# Mutational analysis of a minibinder against PilZ

The surface covered by the binder ran across several strands of the pilus assembly protein PilZ from Myxococcia, over adjoining loops and onto the end of a helix near the C-terminus. It combined a largely nonpolar centre and accessible backbone groups with a rim of charged side chains. All structures and effects on binding described here were predicted by computation, and none was measured.

Target sequence: MGDRRDSPRIPLALLVRYPEVGGSFEERGGDVGLGGVYFEERFEPQGAGVELRFKLPTLQEEVRCLGEILRVSDEGEGVFGVHARFEELPSETERALARFIDDNELSRS

Starting binder, 86 residues: HLTAEEAFEEANKGQMRAYKMAKQLRERLERRGMSERRILRKMRGFFELNRFALKTKDYSLADEYAEYVETGRAEEAAEILRRMLQ

Predicted structure:
């Protein structure tokens, strides 16, 4: 068994928008973990930030936050994986996210 | 055809149902005495089907899988995963 594992990632619908481009939010099927999200695009994002909106079953209010794009992976066939970390989450939101992950944990180490 | 907001709301409806089912499934498998490792494997399969459903907007395979796992129909549940991955 490896020494380290990635945080659990749980499938979740996201709304995403890029601050430097503006415009409307777009829906993406993604994954959410304790520190951030993953989703796919049909283009390579040019900026370092992404605006995120999503709902958690453990929190009544929609989460709205900024993410920092840490990496864009080439998934092939014109698909790019966007890996973003949350820049800042309120404490209540962080606790709700942790509870959501714990409720749905697939692995822990 | 759907706006981004409409697609988001539709996906959230499916997700909320799926997470409720996941919690119930995990609890039932625990009550049956299934090992944690086996439970996690079943839950991983369920989330892969849920991830598929987020992209296709079709939750029928995830629903069917959960029912088969819940009722002990392991071979049928495994077949659903094989079909999705091909």
């Amino acid at each position: 068994m490896g020494d380290r594992r990635d945080s659990p990632r749980i499938p979740l619908a996201l709304l995403v928008r890029y601050p430097e481009v503006g415009g409307s939010f777009e829906e993406r099927g993604g994954d959410v973990g304790l520190g951030g999200v993953y989703f796919e695009e049909r283009f390579e994002p040019q900026g370092a930030g992404v605006e995120l909106r999503f709902k958690l079953p453990t929190l009544q209010e929609e989460v709205r936050c900024l993410g920092e794009i840490l990496r864009v992976s080439d998934e092939g066939e014109g698909v790019f994986g966007v890996h973003a970390r949350f820049e800042e989450l309120p404490s209540e939101t962080e606790r709700a996210l942790a509870r959501f992950i714990d409720d749905n944990e697939l692995s822990r180490s | 055809h759907l706006t981004a907001e409409e697609a988001f709301e539709e996906a959230n409806k499916g997700q909320m149902r799926a997470y409720k089912m996941a919690k119930q499934l995990r609890e039932r498998l625990e009550r049956r005495g299934m090992s944690e490792r086996r439970i996690l494997r079943k839950m991983r399969g369920f989330f892969e089907l849920n991830r598929f459903a987020l992209k296709t907007k079709d939750y029928s395979l995830a629903d069917e899988y959960a029912e088969y796992v819940e009722t002990g129909r392991a071979e049928e549940a495994a077949e659903i995963l094989r079909r999705m991955l091909q």

The binder met this surface with two helices. On the first, F8 lay against target A13, L14, L15, F54 and K55, Q15 hydrogen-bonded to the backbone of target P11 and A13, and Y19 reached the target helix. On the second, F47, R51 and L54 gathered around target P11. Several salt bridges bordered these contacts. Each candidate was made from and compared with the current lead, initially the starting design.

## 1. A4→R + A11→Q

With A4→R + A11→Q, the design was far less likely to bind, by the model. Both alanines lay on the first helix, A4 against target E26 and A11 just grazing target A13 and E27. The mutant could not be placed reliably on the target. Longer side chains may have crowded a close approach between helix and strands, although the two effects were not separated.

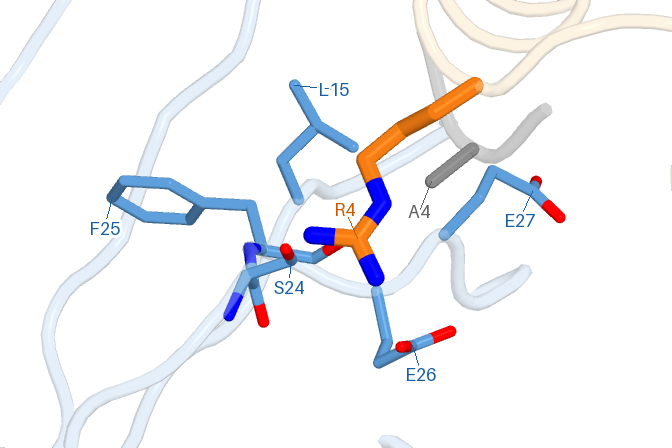
A4→R, overlaid on the earlier pose near target L15, F25, E26 and E27, with the old side chain gray, the new one orange and target residues blue. Dashes in these pictures mark polar contacts in a single prediction; the text follows the consensus of the predictions, so the two can differ.

## 2. K55→Y

The model rated binding less likely after K55→Y in the binder's second helix. The lysine had formed a salt bridge with target E40, and the tyrosine variant had no dependable bound arrangement. A neutral aromatic ring was presumably a poor substitute for a flexible positive charge beside this glutamate.

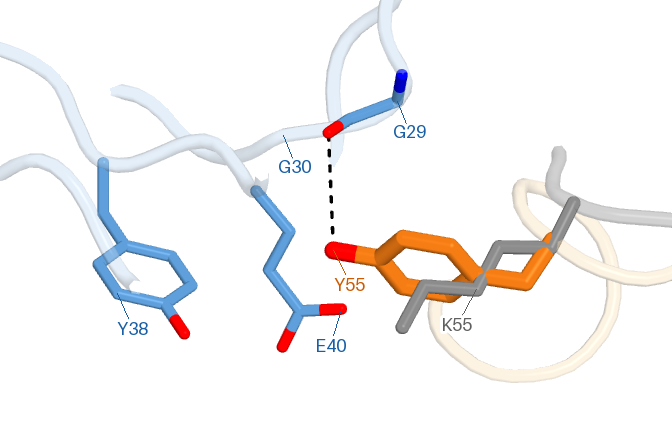
Binder K55→Y beside target G29, G30, Y38 and E40.

## 3. E5→Y + A7→K

E5→Y + A7→K made predicted binding much less likely. On the first helix, E5 had paired with target R53 while A7 rested on target E27. Although a lysine might in principle complement that glutamate, the model found no convincing placement. Loss of the salt bridge, added bulk or both could have been responsible.

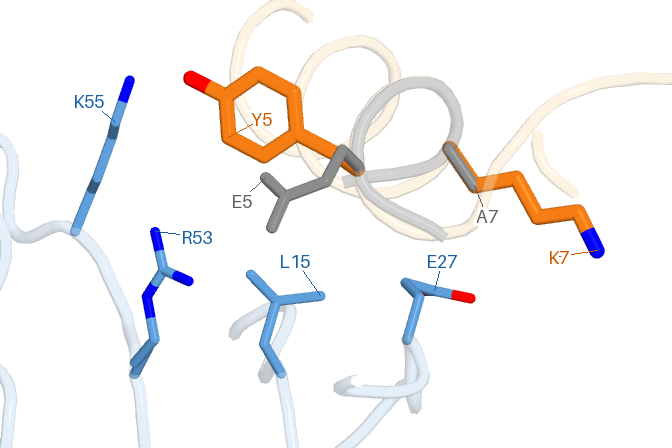
E5→Y + A7→K with target L15, E27, R53 and K55.

## 4. A11→I + R51→F

The candidate carrying A11→I + R51→F was less likely to bind in the model. A11 had made only marginal contact, whereas R51 had lain against target P11 and formed a salt bridge with target D31. The mutant's position was uncertain. Phenylalanine could not supply the charge, and branched isoleucine may have fitted poorly so near the target strands.

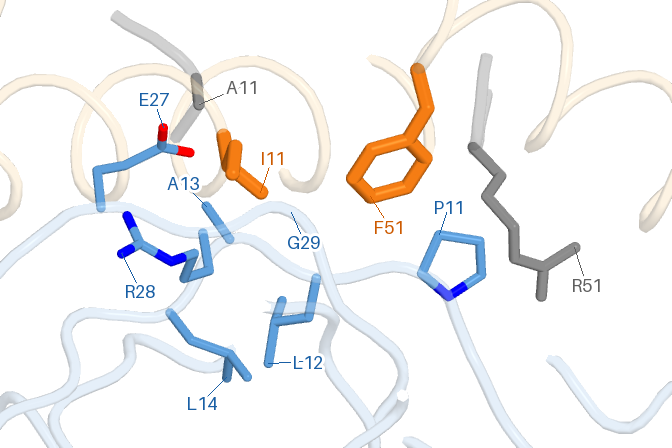
A11→I + R51→F, superimposed on the earlier pose, with target P11 to L14 and E27 to G29.

## 5. E30→R

E30→R made the design more likely to bind, by the model, and this candidate became the current lead. Neither side chain at this first-helix position touched the target consistently. Elsewhere, binder Y19 gained contact with target P57, and binder R26 lost its hydrogen bond to the backbone of target E105. Direct contacts did not explain the gain, though a positive charge may have suited the acidic neighbourhood of target E105.

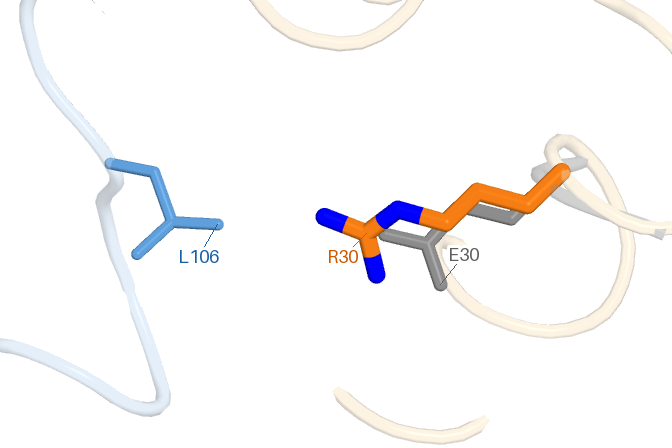
E30→R shown with target L106.

## 6. F8→N

After F8→N, modelled binding was far less likely. The ring had spanned target A13, L14, L15, F54 and K55, and with asparagine no reliable complex emerged. This suggested that F8 anchored the first helix by covering a patch that a small polar amide could not fill.

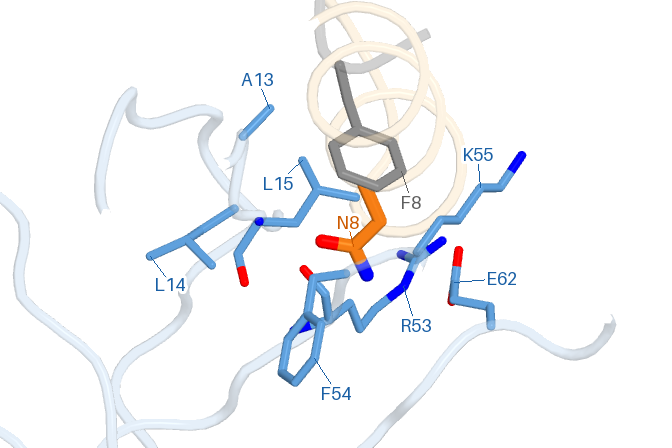
F8→N, laid onto the earlier pose, among target A13, L14, L15, F54 and K55.

## 7. E5→A + R26→K

The pair E5→A + R26→K lowered the computed likelihood of binding. Alanine gave up the salt bridge to target R53. Farther along the first helix, R26 had touched target N104 and hydrogen-bonded to the backbone of target D103 and N104, whereas lysine kept only the bond to D103. Arginine's branched end can span neighbouring carbonyls more readily, but either mutation could have caused the decline.

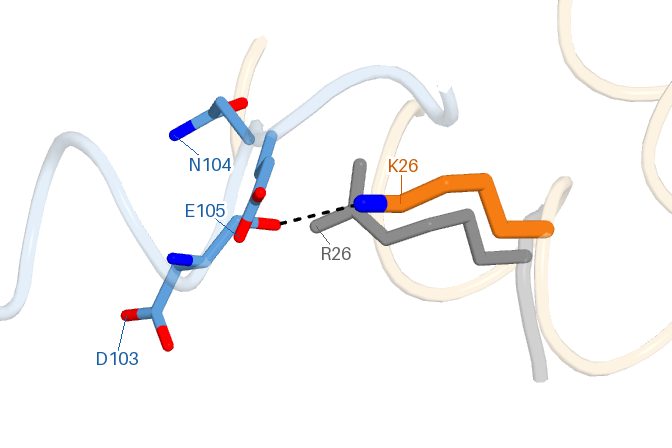
R26→K beside target D103, N104 and E105.

## 8. G14→M + F47→N

The model judged G14→M + F47→N more likely to bind, and both mutations joined R30 in the current lead. Binder position 14 made no persistent contact before or after. On the second helix, F47 had touched target I10, P11 and N104, while N47 touched target P11 and L106. Binder F8 also gained contact with target R53. Methionine may have stabilised the first helix relative to glycine, or asparagine may have fitted its site better; neither was tested alone.

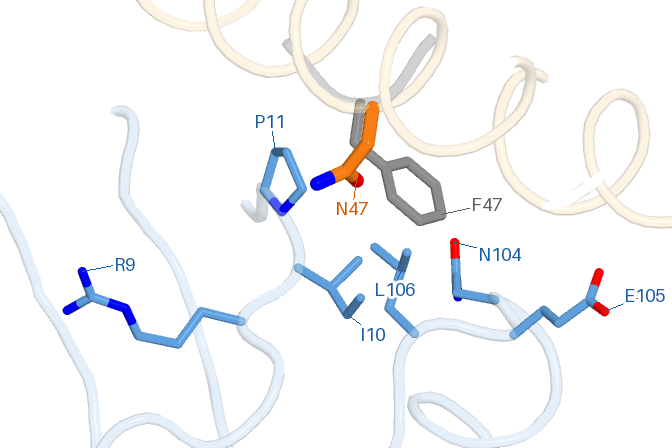
F47→N with target I10, P11, N104 and L106.

## 9. R26→S

R26→S left the design less likely to bind, according to the model. In the current lead, R26 bonded to the backbone of target D103 and N104, lay against target N104 and E105, and formed a salt bridge with the latter. Serine retained none of these contacts. Binder E9 gained a salt bridge to target K55, while binder Q15 lost its bond to target P11. Serine was probably too short to reach the end of the target helix.

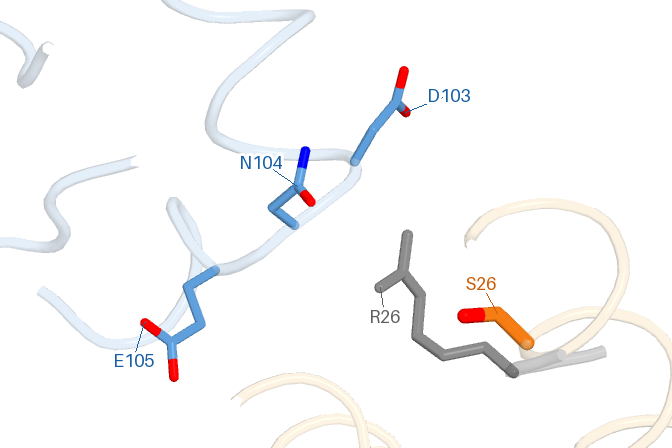
R26→S near target D103, N104 and E105.

## 10. R44→H + K57→S

Predicted binding became much less likely with R44→H + K57→S. Position 44, on the second helix, only brushed target L106 with either side chain. In the following binder loop, serine abolished the salt bridge from K57 to target E27. That loss offered the more visible explanation, although a contribution from histidine could not be excluded.

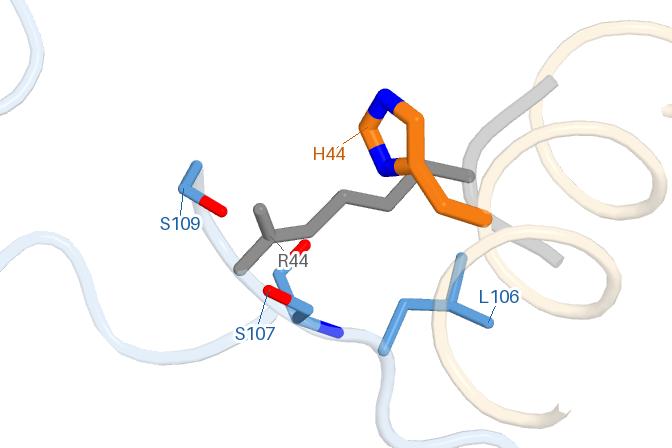
R44→H with target L106, S107 and S109.

## 11. R51→P

By the model, the R51→P candidate was far less likely to bind. Arginine had bonded to the backbone of target R9, rested on target P11 and paired with target D31. No trustworthy placement was obtained with proline, which removed the charge and, lacking a backbone amide hydrogen, probably distorted the second helix as well.

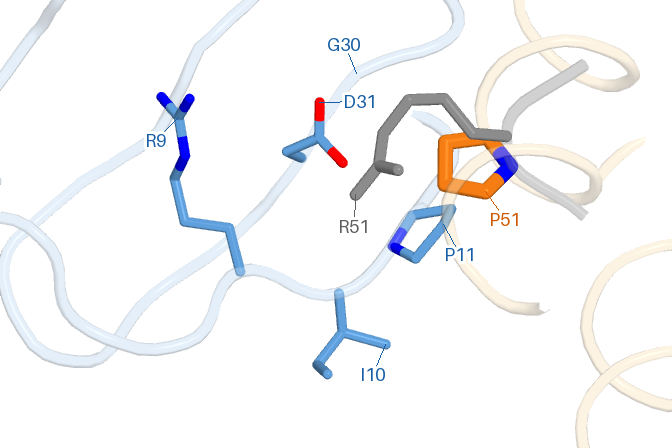
R51→P, overlaid on the earlier pose, near target R9, P11 and D31.

## 12. A4→Q + F8→S

A4→Q + F8→S sharply reduced the modelled chance of binding. A4 had touched target E26, and F8 had covered target A13 to L15 and R53 to K55. The mutant's orientation was unresolved. The result agreed with the earlier replacement of F8 by a small polar residue, though enlarging position 4 may also have mattered.

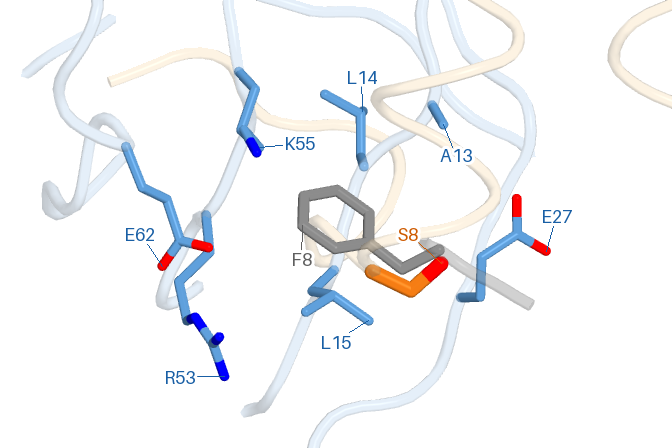
F8→S, superimposed on the earlier pose, with target A13, L14, L15, R53 and K55.

## 13. N12→V + M16→E

With N12→V + M16→E, binding was more likely in the model, and both first-helix mutations were carried into the current lead. Valine kept asparagine's contact with target K55, while position 16 exchanged contact with target P57 for a salt bridge to that same lysine. Binder F8 lost contact with target R53 and K55, and binder Q15 lost its bond to target P11. The pair plausibly complemented both the hydrocarbon stem and the charged tip of the lysine, but their separate contributions remained unknown.

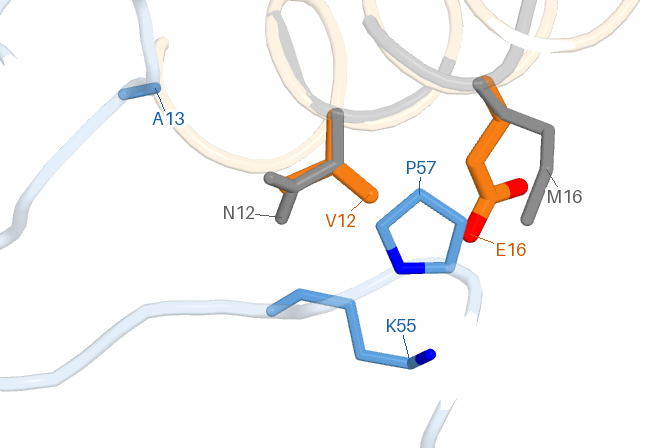
N12→V + M16→E beside target A13, K55 and P57.

## 14. K57→R + M84→K

K57→R + M84→K gave a candidate that the model found far less likely to bind. R57 preserved the salt bridge to target E27 and added a bond to its backbone, but approached the like charge of target R28. Position 84, on the fourth helix, had no steady contact in either form. Binder Y19 shifted from target D103 to target P11 and N104, binder R26 lost its bond to target N104, and binder M43 met target L106. Repulsion, this rearrangement or an effect of K84 on the fold might each have contributed.

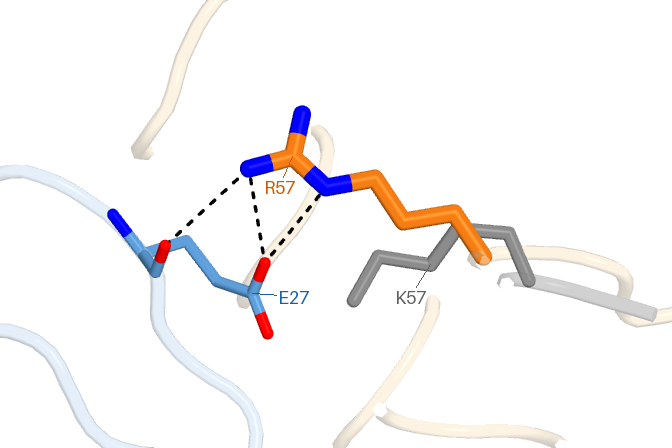
K57→R next to target E27.

## 15. L40→R + N50→H

The predicted likelihood of binding fell with L40→R + N50→H, both on the second helix. Position 40 still touched target L106, and histidine made fuller contact with target P11 than asparagine had. Binder Y19 gained contact with target T58, but target L106 lost its backbone bond from binder R44 and its contact with binder N47. These losses may have outweighed the additions.

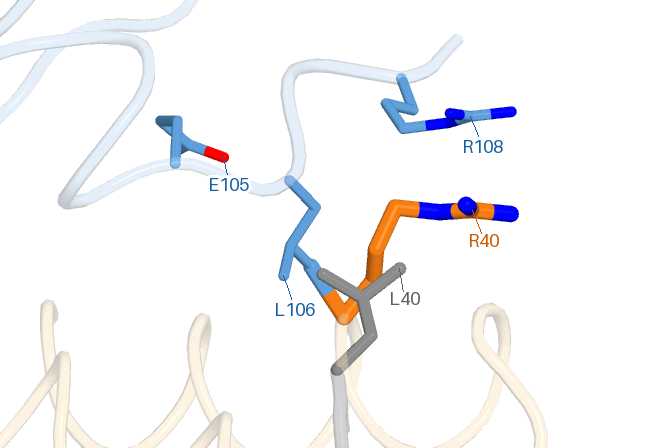
L40→R with target E105, L106 and R108.

## 16. L40→R

L40→R alone was also less likely to bind, by the model, so the decline did not require N50→H. Arginine remained against target L106 and binder N50 gained contact with target P11. However, binder R44 and N47 again lost their interactions with target L106, and binder R26 lost its bond to target N104. Leucine was probably the better partner for the nonpolar side chain of target L106.

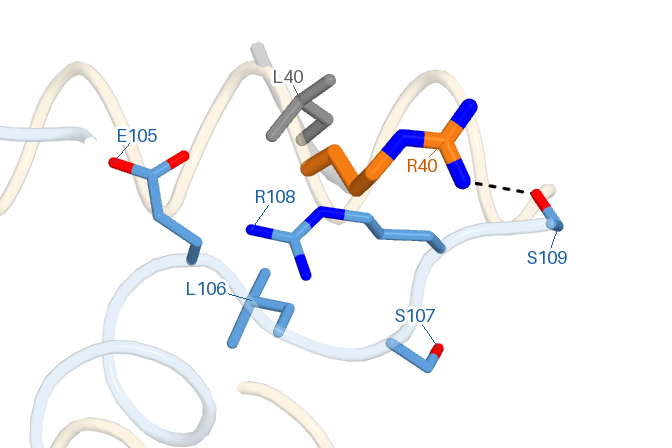
L40→R alongside target E105 to S109.

## The final design and the preferences of the target

The best design carried N12→V + G14→M + M16→E + E30→R + F47→N and was, by the model, far more likely to bind than the start. Its interface was predicted with confidence, and in it R30 formed a salt bridge with target E105.

Final sequence: HLTAEEAFEEAVKMQERAYKMAKQLRERLRRRGMSERRILRKMRGFNELNRFALKTKDYSLADEYAEYVETGRAEEAAEILRRMLQ

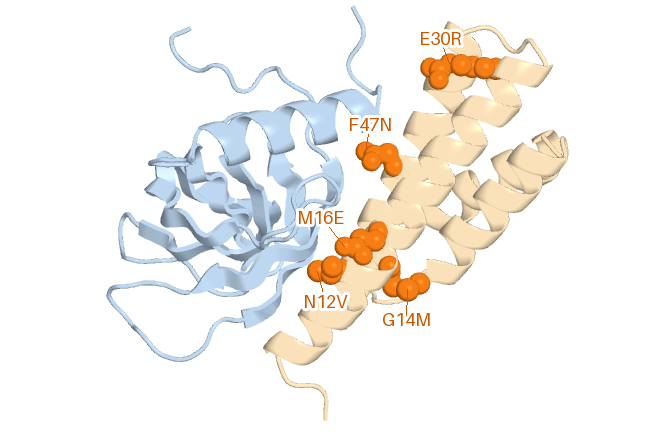
The final complex, with the target pale blue, the binder pale orange and side chains that differ from the start as orange spheres.

The predictions favoured a large nonpolar side chain at binder position 8, over target A13 to L15 and F54, and leucine at position 40 against target L106. Binder Q15, Y19 and L54 also carried the interface but were never varied. Around this centre, the preferred designs matched the target's charges: binder R26 and R30 with target E105, binder R51 with target D31, binder K55 with target E40, binder K57 with target E27, and binder E5 with target R53. Binder V12 and E16, at target K55, were favoured as a pair, as were binder M14 and N47.

The model disfavoured small polar residues at binder position 8, serine at 26, arginine at 40, proline at 51 and tyrosine at 55. On the evidence of paired mutations only, it also favoured keeping alanine at 4, 7 and 11, and lysine rather than serine or arginine at 57.